# A helical minibinder against a UPF0102 protein

A tryptophan on one of the target's helices stood out at this site, offering a broad aromatic surface between a lysine and a glutamate. The target was BegalDRAFT_0566, a UPF0102 protein from Gammaproteobacteria, and the binder was a 66-residue miniprotein. All structures and binding outcomes here came from computation, with no experiment behind them.

Target sequence: MNLIPRLSKGRWAEELAQQYLIQRGLTPLTQNYRCKWGEIDLILRDGNILVFVEVRYRQHQQYGGGISSITAQKQQRIASTAQHYLQQQRFVQLPTCRFDAVILSHSATNTAPDILWLKDAFRLT

Starting binder: PPTGEERVRHDRIIQTLLEVLAKVDSGTLTPADRVRFTGLLEEFARNEPALARLSRGLREFIDASQ

Structure prediction before any mutation:
Amino acid sequence: MNLIPRLSKGRWAEELAQQYLIQRGLTPLTQNYRCKWGEIDLILRDGNILVFVEVRYRQHQQYGGGISSITAQKQQRIASTAQHYLQQQRFVQLPTCRFDAVILSHSATNTAPDILWLKDAFRLT
Amino acid sequence: PPTGEERVRHDRIIQTLLEVLAKVDSGTLTPADRVRFTGLLEEFARNEPALARLSRGLREFIDASQ
């Protein structure tokens, strides 16, 4: 088996989400950013806004219907990781930041969009 | 920036890739699905460079999953 062309299901979802966002005008910066506090799936620019994206792949429509909530614990890990990214980039002035989600699903009934881009999906205090 | 037609075409390809991924993940891929998806994935890989690696990867996975 050749491992190079084979991606895990999570990596498939992240690649699809990135291409979806690029087609909508965002500029990709980093994939799978990790530090000791956590990880962020995608980091892009939407104009002057720095966007941190959580990608979710969902198969079951009958149990959750649409968007799964991102737990408070996950949100805190994303926030800590984003702050680490900002420190490493050494911005002269901190950019406006936004936390988005992209939900990828496939519904047999096609009653909801297969791709749901939620801008400003959560806010951190 | 992509045109509206390019975005619609890209979205249709993404929808097909999601269908393939869902059926692979749930184990519901039929022999008819394999024939249909193999043809589509080859077409996507030729015609849509941004999604070609994903399209080829799924095709190879389907071919190997006998």

That tryptophan, target W12, was flanked by binder L21 from helix 1 and binder L54 and L58 from helix 3. Helix 1 also reached target L16, Y20, R24, Y57 and H106. Each round altered the best design so far and was compared with it.

## Helices 1 and 3 across the site

Round 1 introduced D11K/G57W. Binder D11 had formed a salt bridge with target R24, and binder G57 had only grazed target W12. The variant was predicted to bind much more weakly and was dropped. It could not be placed reliably on the target. Lysine may have repelled R24, or the added ring may have crowded W12, but the pairing hid which mattered.

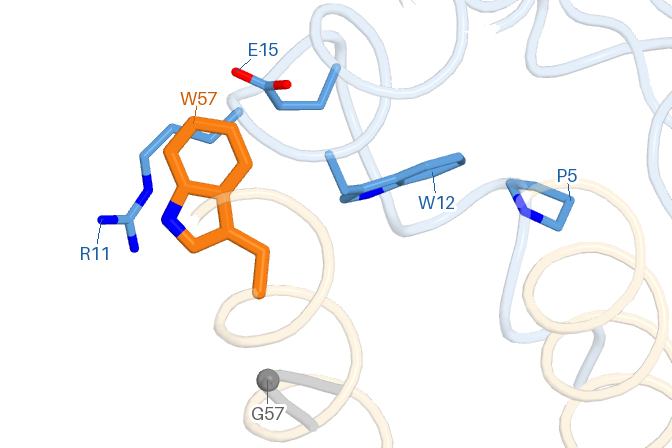
G57W near target R11, W12 and E15, with the old side chain gray, the new one orange and target residues blue. Here and below, any dashes link polar atoms that lie close in one sampled model; only those that persist from model to model count as bonds in the text.

In round 2, A22R replaced an alanine that lay against target H106 and hydrogen-bonded through the backbone to target Y57. Predicted binding weakened, and the alanine stayed. No dependable pose emerged, perhaps because a long, charged side chain could not fit so close to the target's strands.

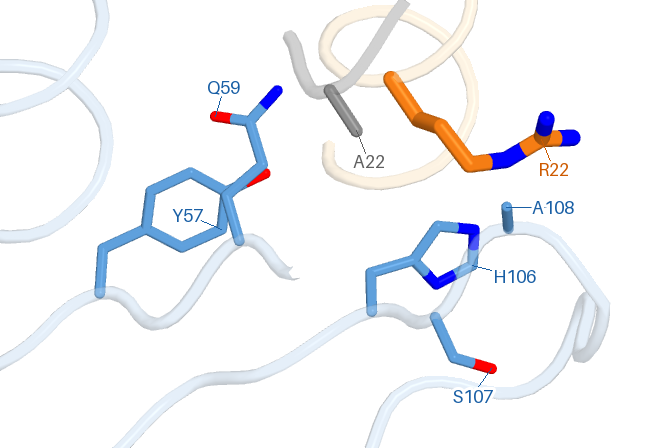
A22R beside target Y57, Q59 and H106.

Round 3 combined L51I/L54Y on helix 3, where L51 had rested on target Q19 and L54 on target W12, E15 and L16. The pair was predicted to bind far more weakly and was discarded. Its placement was uncertain. Tyrosine may have been too large for the leucine's niche, though the differently branched isoleucine could also have contributed.

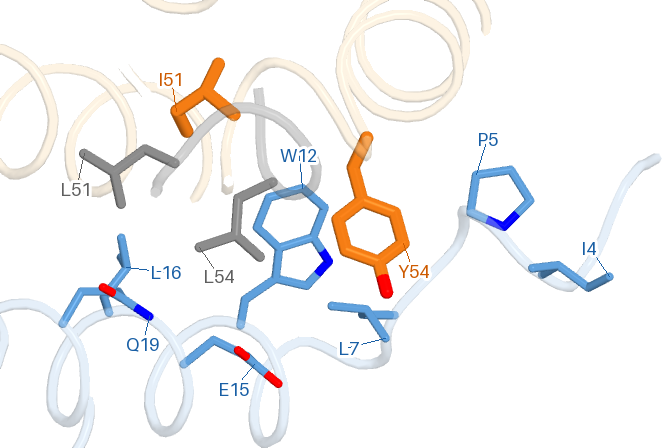
L51I/L54Y overlaid on the earlier pose, near target W12, E15, L16 and Q19.

## The target's N-terminal stretch and strands

Round 4 made F61L, at a helix 3 position with no consistent target contact. Predicted binding was essentially unchanged, so phenylalanine remained. The leucine reached target W12, while helix 1 exchanged some contacts, including that of binder L21 with target Y57, for new ones with target P113. These shifts may have cancelled out.

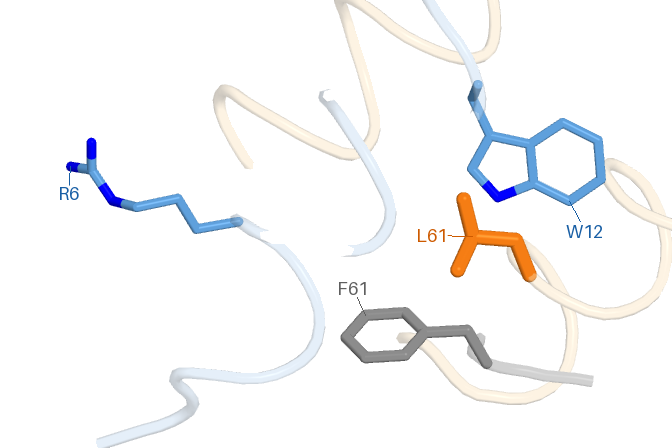
F61L with target R6 and W12.

E19K, in round 5, reversed the charge of a helix 1 residue that had leaned on target H106. This design was predicted to bind much more tightly and became the best design so far. The lysine only brushed target H106 and P113, so its own contacts did not explain the gain. Elsewhere, binder L17 met target W12 and binder D25 gained a hydrogen bond to target Y57, although a few other contacts disappeared. Removing a negative charge in the vicinity of target D114 may have let the helix settle differently.

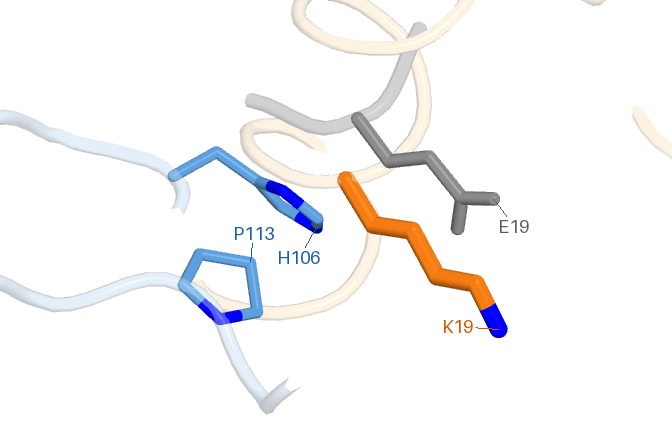
E19K with target H106 and P113.

Round 6 tried F61M. By then, binder F61 lay across target L7, S8, K9 and W12. The variant was predicted to bind about equally well and was not kept. Methionine retained only target K9 and W12, suggesting that a flexible nonpolar side chain could stand in for the ring.

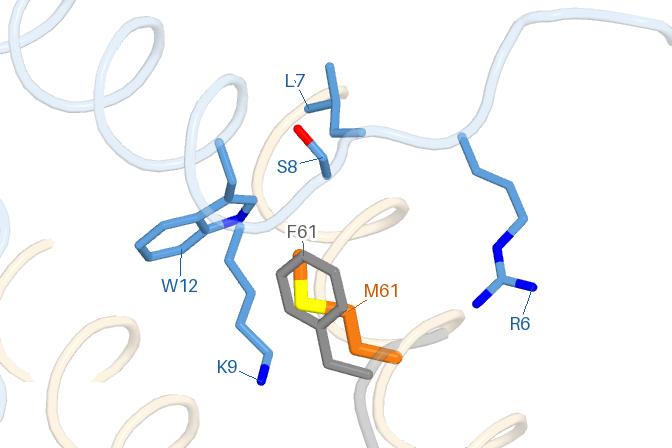
F61M among target L7, S8, K9 and W12.

Round 7 paired L21F/E60D. Binder L21 had sat against target K9, W12 and Y57, while binder E60 had skimmed target R6 and L7. The prediction was for tighter binding, and both changes were carried forward. Phenylalanine kept the leucine's partners, and aspartate made firmer contact with target R6. A ring plausibly filled the space by the target's aromatic residues better, but neither change was tested alone.

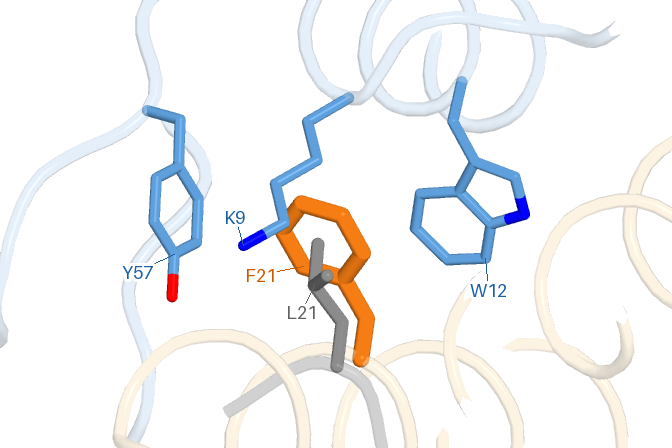
L21F with target K9, W12 and Y57.

## The nonpolar center and its border

In round 8, L18H altered a helix 1 leucine that touched target L16 and D114. Much weaker binding was predicted, and leucine was retained. The complex had no trustworthy arrangement. A polar, rigid imidazole probably made a poor partner for the hydrocarbon surface of target L16.

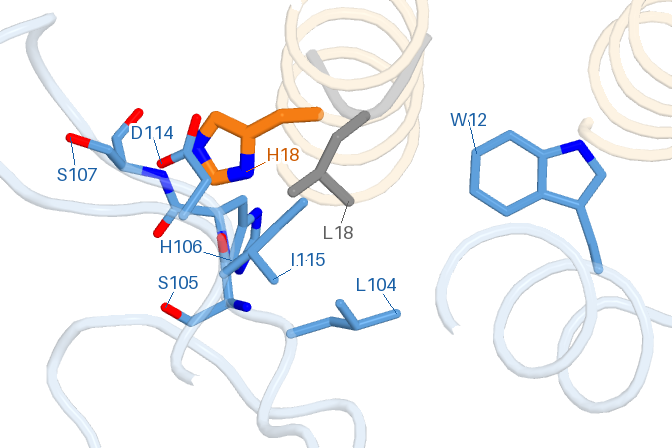
L18H overlaid on the earlier pose, near target W12, L104, H106 and D114.

Round 9 turned to helix 3 with L58N, replacing a leucine that rested on target W12. This variant was predicted to bind far more weakly and was set aside. Its position on the target was unresolved. Asparagine probably covered the indole poorly, and its lower helix propensity may have added to the cost.

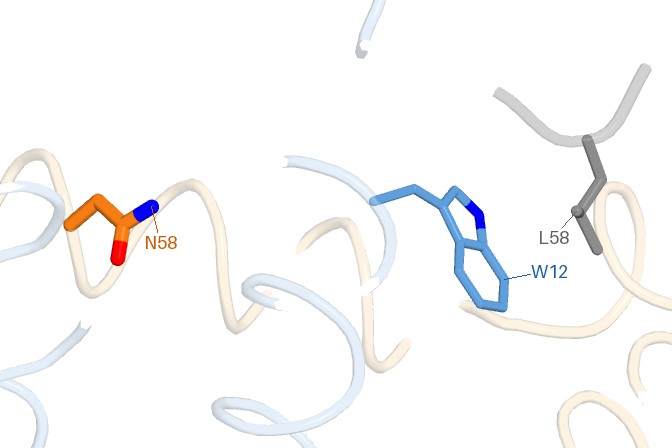
L58N overlaid on the earlier pose, beside target W12.

E6L/L17M followed in round 10. On helix 1, E6 had made glancing contact with target Q23, and L17 had touched target W12 and L16. Predicted binding held about level, and neither change was adopted. The new leucine remained peripheral. Methionine kept target W12, apparently supplying enough nonpolar surface even though binder positions 17 and 18 both lost target L16.

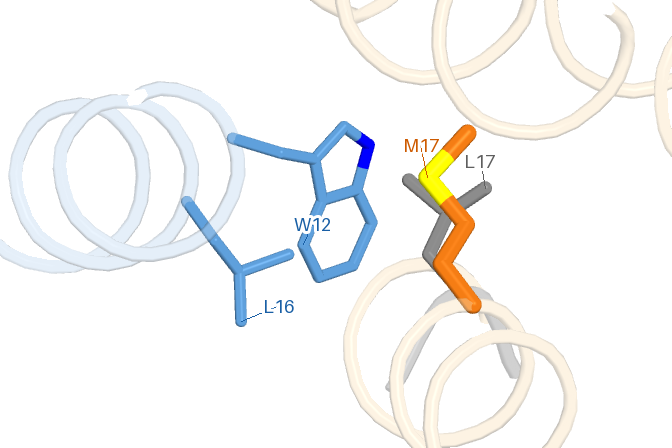
L17M with target W12 and L16.

Round 11 brought A22V/D25N. Binder A22 had contacted target H106, while binder D25 had a salt bridge to target K9 and a hydrogen bond to target Y57. The prediction showed no appreciable difference, so the best design so far stood. Valine still met target H106, and asparagine hydrogen-bonded to target K9 but lost Y57. A neutral polar group therefore seemed adequate, at least alongside the valine.

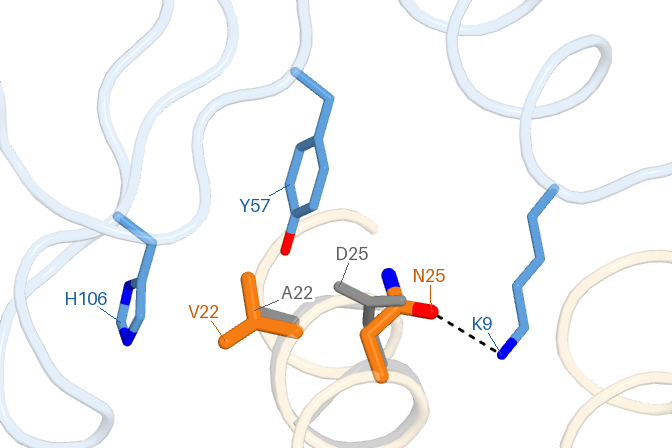
A22V/D25N with target K9, Y57 and H106.

## Around the target's tryptophan

Round 12 applied L54R/F61D. Binder L54 had spanned target W12, E15, L16 and Q19, with a backbone hydrogen bond to W12, and binder F61 had covered target L7, S8, K9 and W12. The variant was predicted to bind much more weakly and was abandoned. No reliable binding mode was found. Both changes put charge where nonpolar groups had shielded the tryptophan, and either could have been responsible.

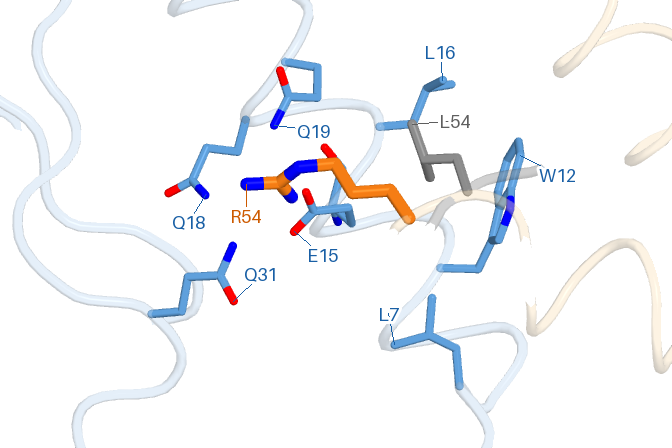
L54R overlaid on the earlier pose, near target W12, E15, L16 and Q19.

In round 13, Q15D/G57I changed residues with only faint contacts, Q15 to target D114 and I115, and G57 to target W12. Predicted binding became far weaker, and the pair was rejected. Aspartate had no lasting partner. Isoleucine reached target W12, but binder R53 and F61 lost target L7, and binder L17 lost target L16. Added bulk may have displaced helix 3, or the aspartate may have been repelled by target D114.

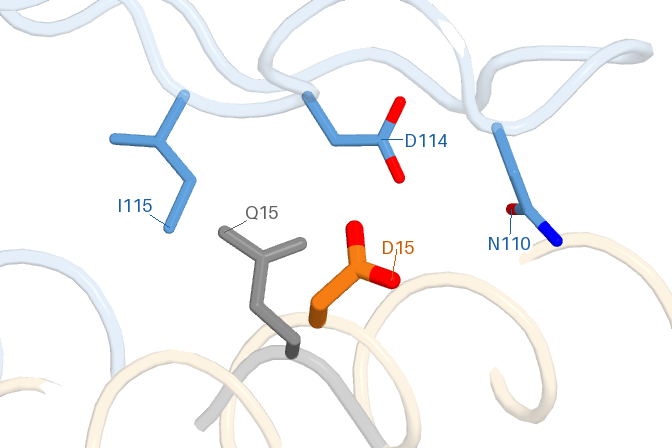
Q15D near target N110, D114 and I115.

Round 14 tested F21I/F61Y. Both phenylalanines had touched target K9 and W12, with F21 also reaching target Y57 and F61 target L7 and S8. Binding was predicted to be much weaker, so both stayed. Isoleucine held only target W12, tyrosine shifted to target I4 and P5, and the salt bridge from binder D25 to target K9 vanished. New helix 1 contacts farther along the site apparently could not offset the thinner cover around the tryptophan.

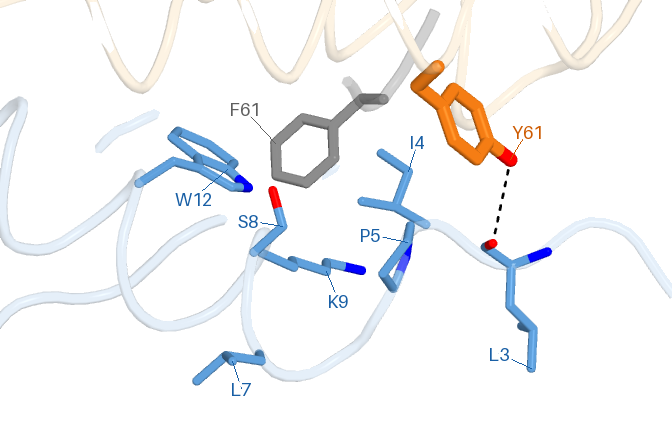
F61Y with target I4, P5, L7, K9 and W12.

Round 15 made R53W/L58W. Binder R53 had touched target L7 and formed a salt bridge with target E15, while binder L58 had contacted target W12. The result was predicted to bind far more weakly and went no further. Its pose was doubtful, and removal of the ion pair or crowding by the large rings could each account for that.

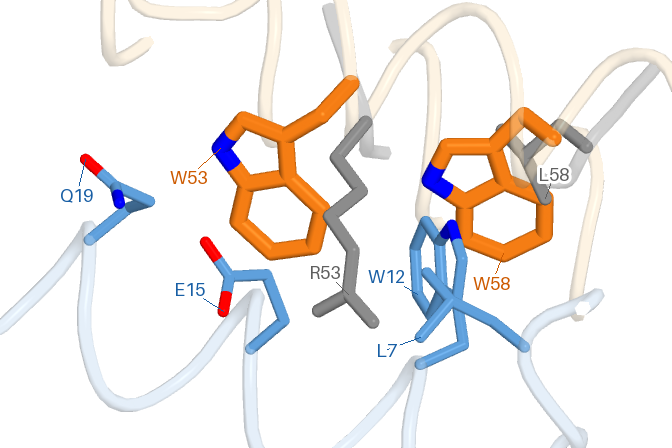
R53W/L58W overlaid on the earlier pose, near target L7, W12 and E15.

In round 16, D60S replaced the aspartate lying against target R6. Predicted binding was much the same, and aspartate was kept. Serine hydrogen-bonded to that arginine, suggesting that this edge did not require a negative charge.

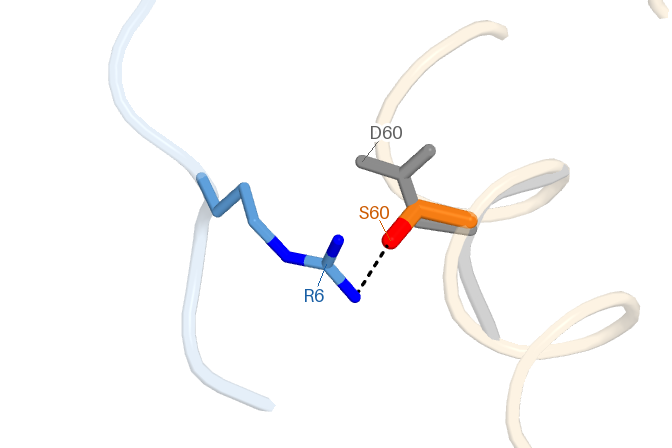
D60S with target R6.

## What the target wants from a binder

The best design overall was that of round 7, carrying E19K/L21F/E60D. It had a confidently modelled interface and was predicted to bind much more tightly than the start.

Final binder: PPTGEERVRHDRIIQTLLKVFAKVDSGTLTPADRVRFTGLLEEFARNEPALARLSRGLRDFIDASQ

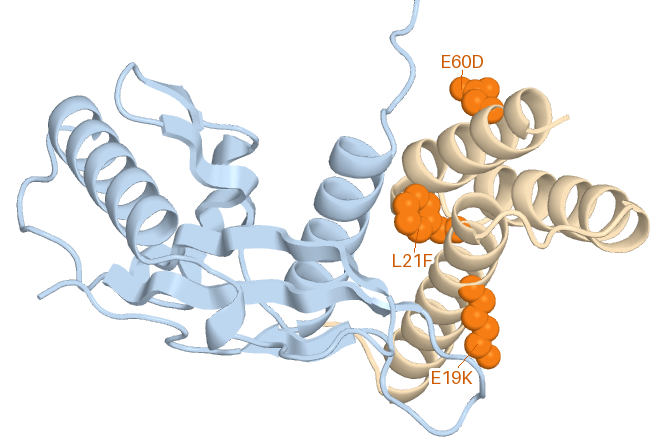
The final complex, with the target pale blue, the binder pale orange and side chains that differ from the start as orange spheres.

The predictions favored nonpolar cover over target W12 and L16, supplied by binder L17, L18, F21, L54, L58 and F61. The clearest evidence was for the leucines at 18 and 58, where single polar replacements were very costly. Methionine was tolerated at binder positions 17 and 61. Variants that added bulk at 54, 57 or 58 all fared poorly, though each carried a second change.

At the rim, the predictions favored lysine over glutamate at binder position 19 and a small residue, rather than arginine, at 22. Neutral hydrogen-bonding groups could serve at 25 and 60. The salt bridges from binder D11 to target R24 and from binder R53 to target E15 looked worth preserving, although neither was tested in isolation.